Engineering an antibody Fv against a HicA family toxin

The target was a bacterial type II toxin-antitoxin system HicA family toxin: MRSYSSREVIKILKADGWYEVHCVGDHHQFKHPTKKGRVTVPHPVKDVTQFVLKHISEQSGIVFT

The starting Fv, with its heavy chain (HC) and light chain (LC) each numbered sequentially, was: VH: QVQLQQSGPELVRPGVSVKISCKGSGYNFKTSGIHWVKQSHAESLEWIGVIYPIDGEANYNQKFKDKATMTVDISSSTAYLELARLTSEDSAIYYCARLNSGTGGADYWGQGTLVTVSS VL: DIVMTQTPKFLLVSAGDKVTITCKASQSILDELTWYQQKPGQSPKLLIYYASERAAGVPDRFTGSGYGTDFTFTISTVQAEDLAVYFCQQYFQGRLTFGGGTKVEIK

Predicted complex (target, then binder):
């Protein structure tokens, strides 16, 4: 799994239809009009850690490779 | 329907190791992390860590780094928890659990594996 | 890791009473908090996710609220079958920690 910046992750989320609903500190929370749940992204971050990226992948259903 | 089936109870002496299994069925095993949780008492749940079957990588609670080893076997859809150098403090029920992507919570739990370390 | 402080530890109530349980997180977890019910001899059962969303089939008497660090779980009219230990659990950033649990008994 390659490294992703938080900016890249957010761009991918937005392309999939996720939109930001809250931001507290460095954590940005997203919802989707038709998918259940939420996605939380630490931003700005140069390199999102692999474990955080796996958590985002589980929250969003998006595969990151 | 999603099931997590754990191996049976273990009665062991201090100082040995035990390995617990958790077999997943009814879903694509590779796509979700398997979490391990220790229950020492009815009111004590502790997260041991998560292992991701897709690459075999594990993220541990620091408390358990020298005690627990998590592994997976994708071909058998089975996750394993190994506990080393057992003491009476390791006597507990151990659960595996899977997160539901829609809820963000663990709505699929194994039945638990009782480990008893005799005095 | 994030510490979850859950209170009270024990409640002895009558059927029909209101039960209130609180969890306080050591840092903001947004709304990434789950409430579980664990009946004797059973695995935990998910009741509430994202602080306030009821899981499918969970009765309306179970509610959750909160955001950030302070979270509340309520049983509006407790029933005999609600005898259990209740746990909060955060999953912020993919790491889990649990509250200390609340044992609810019905007299």
């Amino acid at each position: 799994m390659r490294s992703y910046s938080s900016r890249e992750v957010i761009k991918i989320l937005k392309a999939d239809g996720w939109y930001e609903v809250h931001c507290v500190g460095d954590h940005h929370q997203f919802k989707h009009p038709t998918k259940k749940g939420r996605v939380t992204v630490p931003h700005p971050v140069k390199d999102v850690t692999q474990f955080v990226l796996k958590h985002i992948s589980e929250q969003s259903g998006i595969v990151f490779t | 329907q999603v099931q997590l089936q754990q191996s049976g109870p273990e009665l062991v002496r201090p100082g040995v190791s035990v390995k617990i299994s958790c077999k997943g069925s009814g879903y694509n095993f590779k796509t979700s992390g398997i979490h391990w949780v220790k229950q020492s008492h009815a009111e004590s749940l502790e997260w041991i860590g998560v292992i991701y079957p897709i690459d075999g990588e594990a993220n541990y609670n620091q408390k358990f780094k020298d005690k627990a080893t998590m592994t997976v076997d994708i071909s058998s859809s089975t996750a394993y928890l190994e506990l080393a150098r057992l003491t009476s403090e390791d006597s507990a029920i151990y659960y595996c659990a899977r997160l539901n992507s829609g809820t963000g919570g663990a709505d699929y739990w194994g039945q638990g594996t009782l480990v008893t370390v005799s005095s | 890791d994030i510490v979850m402080t859950q209170t009270p530890k024990f409640l002895l109530v009558s059927a029909g009473d209101k039960v209130t349980i609180t969890c306080k997180a050591s840092q903001s977890i947004l709304d990434e908090l789950t409430w579980y019910q664990q009946k004797p001899g059973q695995s935990p059962k998910l009741l509430i996710y994202y602080a306030s969303e009821r899981a499918a089939g969970v009765p309306d008497r179970f509610t959750g609220s909160g955001y950030g660090t302070d979270f509340t779980f309520t049983i509006s009219t407790v029933q005999a079958e609600d005898l259990a230990v209740y746990f909060c659990q955060q999953y912020f950033q993919g790491r889990l920690t649990f509250g200390g649990g609340t044992k609810v008994e019905i007299k």

All complexes were modeled, and the binding outcomes drawn from them are predictions, not measurements.

1. HC E57D + LC Q93L was predicted to be highly advantageous over the starting design. In CDR-H2, E57 had lain against target F51, whereas the shorter D57 formed a salt bridge with target K54. In CDR-L3, Q93 had only grazed the target, while L93 packed against target T40. A matched charge and a better-seated nonpolar side chain could each have helped. Both edits entered the baseline.

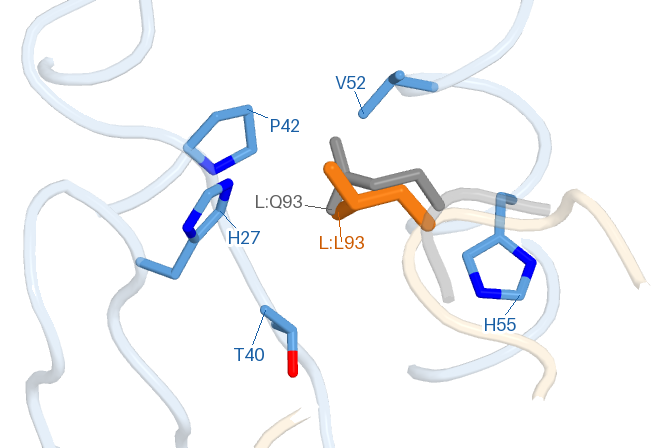
LC Q93L is shown with target H27, T40, P42, V52 and H55, with the old side chain gray, the new one orange and target residues blue. The close-ups each come from a single predicted structure, whose polar contacts are dashed; the text counts only contacts that most of the models share.

2. LC F92M was computed to be favorable and was carried forward. This CDR-L3 position rested on target H27 before and after the edit. Its neighbor LC L93, however, gained contacts with target P42 and V52, although LC E53 lost a salt bridge to target R38. Replacing a rigid ring with a flexible chain may have let the loop settle against that nonpolar patch.

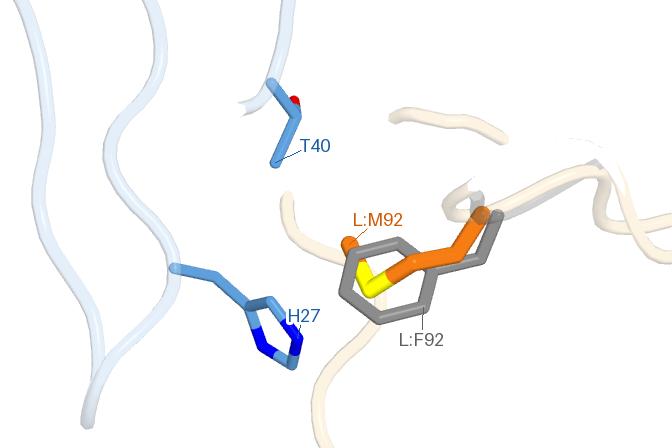
LC F92M is shown with target H27 and T40.

3. LC L93I + LC G94T was predicted to be severely damaging. L93 had packed against target T40, P42 and V52, and the backbone of G94 had hydrogen-bonded to target H55. The mutant could not be placed reliably on the target. Both new side chains branch close to the backbone and may have distorted CDR-L3. The baseline was kept.

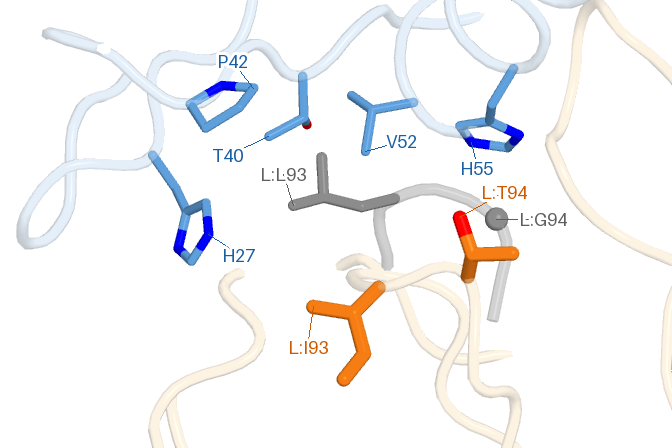
LC L93I + LC G94T, overlaid on the earlier pose, is shown with target H27, T40, P42, V52 and H55.

4. For HC Y52I + HC G104Y, the predicted effect was strongly negative, and neither edit was retained. The ring of Y52 in CDR-H2 had lain against target F51 and K54, while G104 in CDR-H3 had just brushed target Q59. No dependable pose emerged. Removing a flat packing surface, adding bulk in place of glycine, or both could have been responsible.

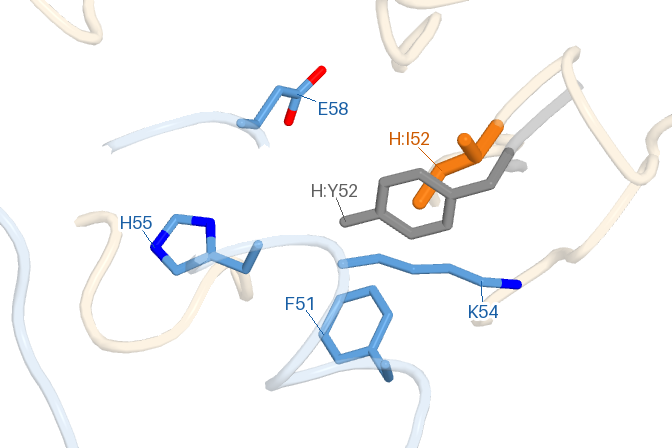
HC Y52I is shown with target F51, K54, H55 and E58.

5. HC Y52Q + LC S28A was far less likely to bind, by the model, and was set aside. Q52 made only glancing contact with target K54 and E58, no longer packing as tyrosine had. Position 28 in CDR-L1 scarcely reached target V24 as either serine or alanine. The contacts therefore pointed toward the missing ring, although the edits were not tested separately.

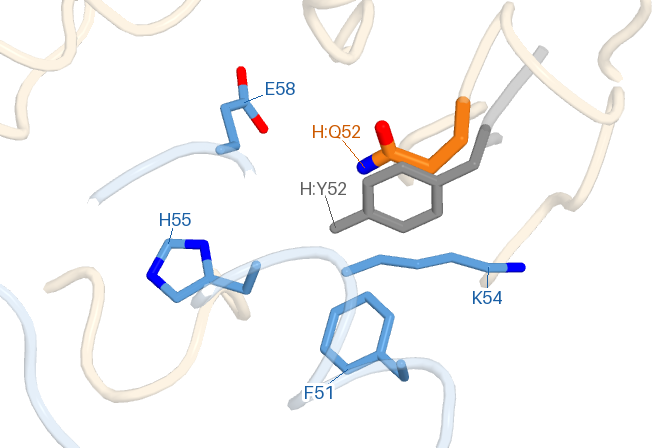
HC Y52Q is shown with target F51, K54, H55 and E58.

6. LC Y91D alone was computed to be highly unfavorable, so the baseline stood. Both tyrosine and aspartate at this CDR-L3 position made only marginal contact with target H55, and the contacts did not explain the result. The ring may have supported the surrounding loops, or the new charge may have been poorly accommodated.

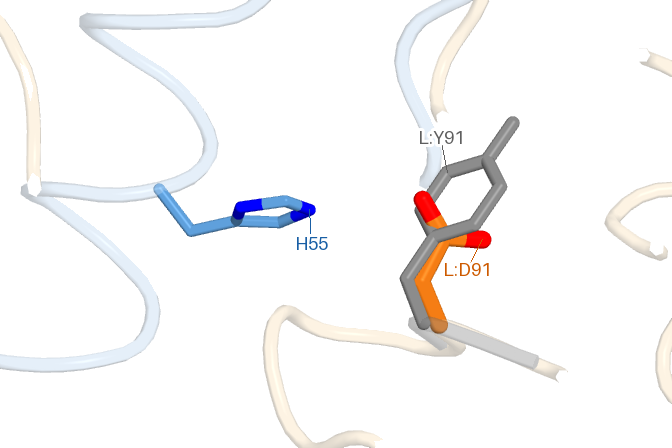
LC Y91D is shown with target H55.

7. The predicted effect of LC S28T + LC G94R was sharply negative, and the pair was dropped. S28 had been peripheral, near target V24, whereas G94 had held its backbone within hydrogen-bonding distance of target H55. The model found no convincing placement for the mutant. As in mutant 3, so close an approach to the target helix may have left no room for a side chain.

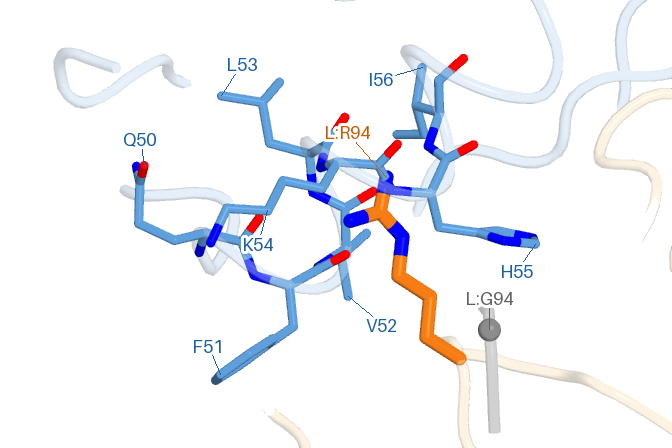
LC G94R, overlaid on the earlier pose, is shown with target Q50 through I56.

8. HC L99A was predicted to be very damaging and was not adopted. L99 in CDR-H3 had only skimmed target H55 and Q59, yet shortening it left the complex without a reliable pose. Such slight contacts could hardly account for the loss. The leucine may instead have filled space that maintained the shape of the binding site.

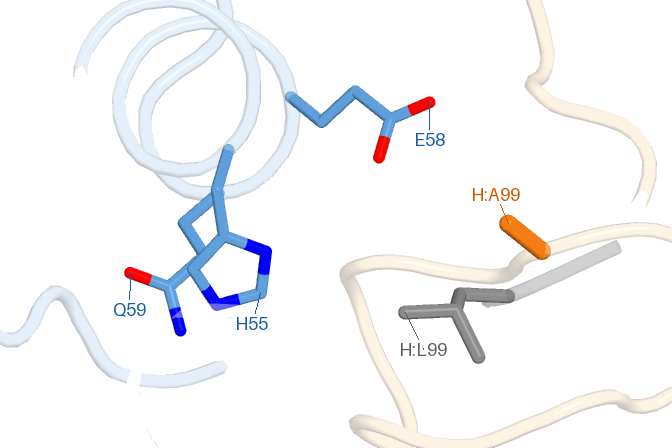
HC L99A is shown with target H55, E58 and Q59.

9. HC Y52D + HC D55P was computed to be strongly unfavorable, leaving the baseline unchanged. D52 still touched target K54, but it lost target F51 and put a negative charge near target E58. Proline at position 55, also in CDR-H2, gave up the salt bridge to target K54 and made no stable contact in return. HC D57 lost its bridge to the same lysine. Repulsion and lost charge pairing probably both contributed.

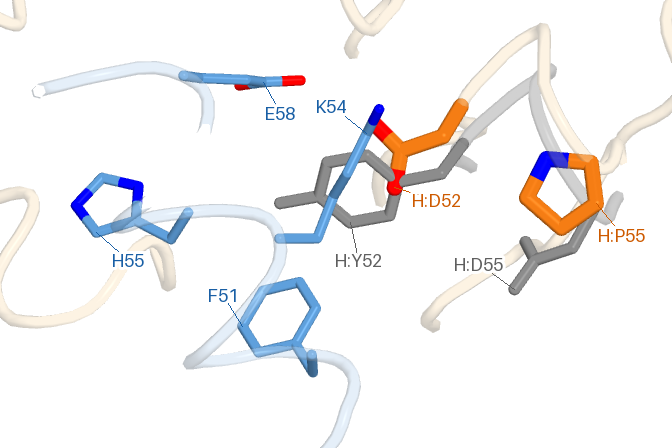
HC Y52D + HC D55P is shown with target F51, K54, H55 and E58.

10. HC D55Y + LC Y50D was more likely to bind, by the model, and became the baseline. Y55 traded the salt bridge with target K54 for packing against target M1, K54, S57 and V63, with hydrogen bonds to target S57 and the backbone of target F64. In CDR-L2, Y50 had lain on target G37 and R38 and hydrogen-bonded to the arginine's backbone; D50 kept contact with R38 and paired with its charge. Elsewhere, HC H35 gained a hydrogen bond to target E58, and framework residue HC W47 met target F51 as HC Y52 left it. Either edit could have driven the gain.

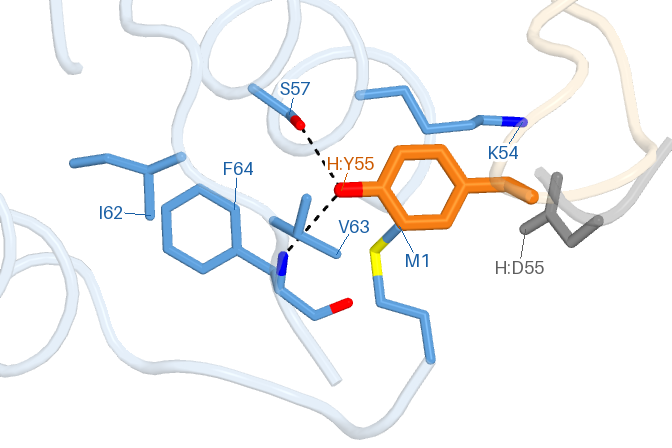
HC D55Y, with the earlier binder overlaid on the new pose, is shown with target M1, K54, S57, I62, V63 and F64.

11. For HC Y55L + HC D57Y, the predicted effect was heavily negative, and the baseline was retained. Lacking both ring and hydroxyl, L55 merely grazed target S57 and E58. Y57 packed on target M1 and K54 but could not replace the aspartate's salt bridge. Moving the tyrosine two positions along the loop apparently failed to make up for these losses.

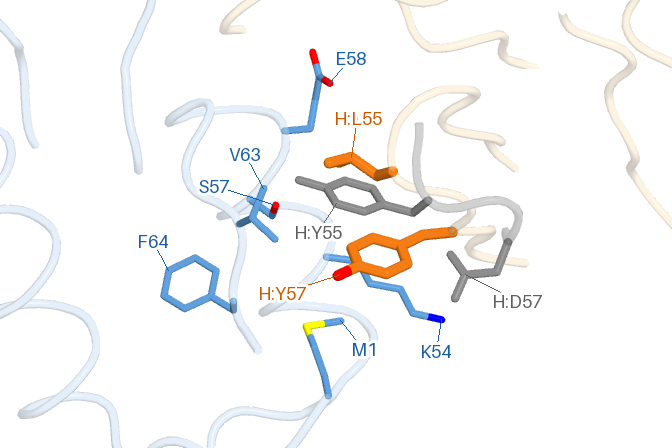
HC Y55L + HC D57Y, with the earlier binder overlaid on the new pose, is shown with target M1, K54, S57, E58, V63 and F64.

12. HC Y55D + LC E32A was predicted to be severely damaging and was discarded. It removed the broadly contacting tyrosine along with a CDR-L1 glutamate that had hydrogen-bonded to target Q29 and T40 and lain against target R38. No trustworthy pose remained. Earlier baselines had accommodated aspartate at HC position 55, which cast suspicion on the loss of E32 or on the combination.

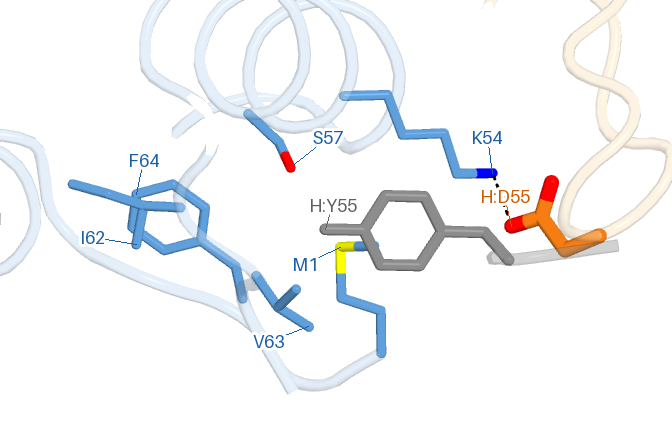
HC Y55D is shown with target M1, K54, S57, I62, V63 and F64.

13. HC G104D + LC G94V was much less likely to bind, by the model, and was not kept. The glycines had sat near target Q59 and H55, respectively, and the mutant's placement was too uncertain to interpret. Threonine, arginine and valine at LC position 94 had now all accompanied large predicted losses. This suggested a need for glycine, although each had come with a second edit.

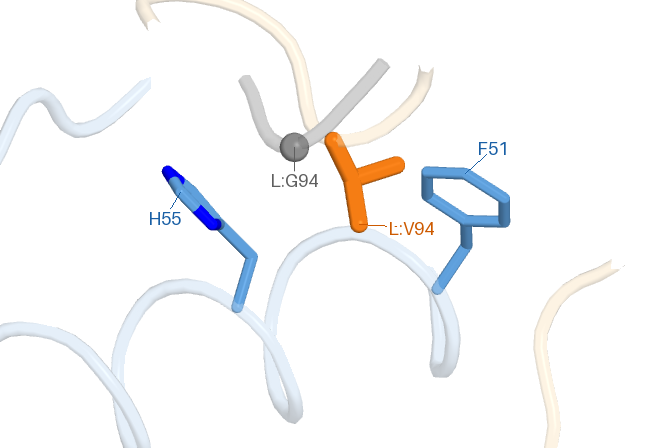
LC G94V, overlaid on the earlier pose, is shown with target F51 and H55.

14. HC Y52F + LC D50Y was computed to be unfavorable, though less so than the preceding mutant, and the baseline held. Y52 had packed on target K54 and E58; F52 shifted to target F51 and K54. The restored LC Y50 regained its earlier contacts but sacrificed the salt bridge to target R38. The hydrogen bond from HC H35 to target E58 also disappeared. The missing hydroxyl, the missing charge or both may have mattered.

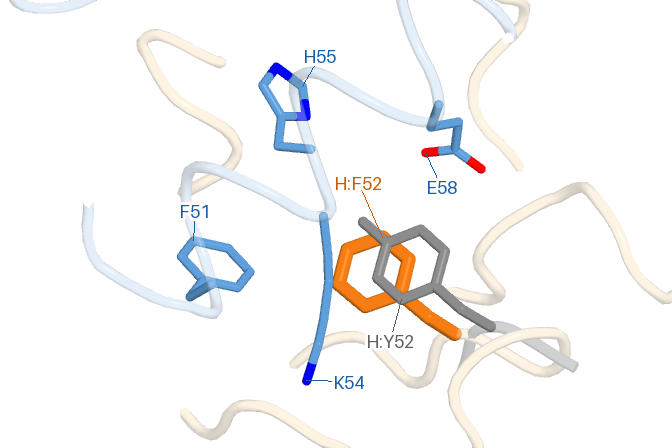
HC Y52F is shown with target F51, K54, H55 and E58.

15. The predicted effect of LC L30P + LC Y91F was strongly negative, and neither edit was adopted. In CDR-L1, L30 had covered target V24 and Q29, but proline reached only V24. Y91, which in this baseline packed on target Q59, gave way to a phenylalanine lying against target R38. LC D31 and D50 both lost packing on that arginine. A constrained loop or a displaced ring may have disturbed this polar cluster.

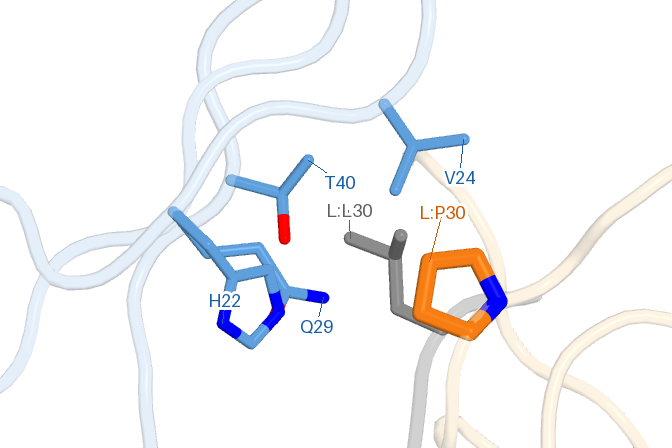
LC L30P is shown with target H22, V24, Q29 and T40.

The best design was mutant 10, which carried HC D55Y + HC E57D + LC Y50D + LC F92M + LC Q93L. It had a confidently modeled interface and was predicted to be far more likely to bind than the starting Fv.

Its sequence was: VH: QVQLQQSGPELVRPGVSVKISCKGSGYNFKTSGIHWVKQSHAESLEWIGVIYPIYGDANYNQKFKDKATMTVDISSSTAYLELARLTSEDSAIYYCARLNSGTGGADYWGQGTLVTVSS VL: DIVMTQTPKFLLVSAGDKVTITCKASQSILDELTWYQQKPGQSPKLLIYDASERAAGVPDRFTGSGYGTDFTFTISTVQAEDLAVYFCQQYMLGRLTFGGGTKVEIK

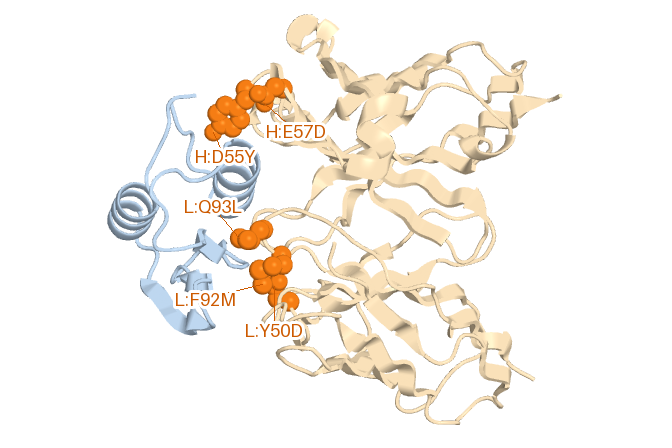
The whole final complex is shown with the target pale blue, the binder pale orange and side chains that differ from the start as orange spheres.

The predictions favored acidic side chains facing the target's two contacted basic residues: HC D57 at K54, and LC D31 and D50 at R38, with LC E32 hydrogen-bonding to nearby target Q29 and T40. They favored tyrosines at HC 52, against target K54 and E58, and at HC 55, reaching target M1, S57, V63 and F64. Nonpolar, non-aromatic chains suited LC 92 and 93, where methionine and leucine covered target H27, T40 and V52, while LC L30 covered target V24. Most of these preferences were inferred from paired edits.

The predictions disfavored any tested side chain in place of LC G94 or HC G104, loss of the ring at HC 52, negative charge close to target E58, and proline at HC 55 or LC 30, again always alongside another edit. The clearest warnings came from single edits at HC L99 and LC Y91, where the model favored keeping large side chains even though they had made little direct contact when tested.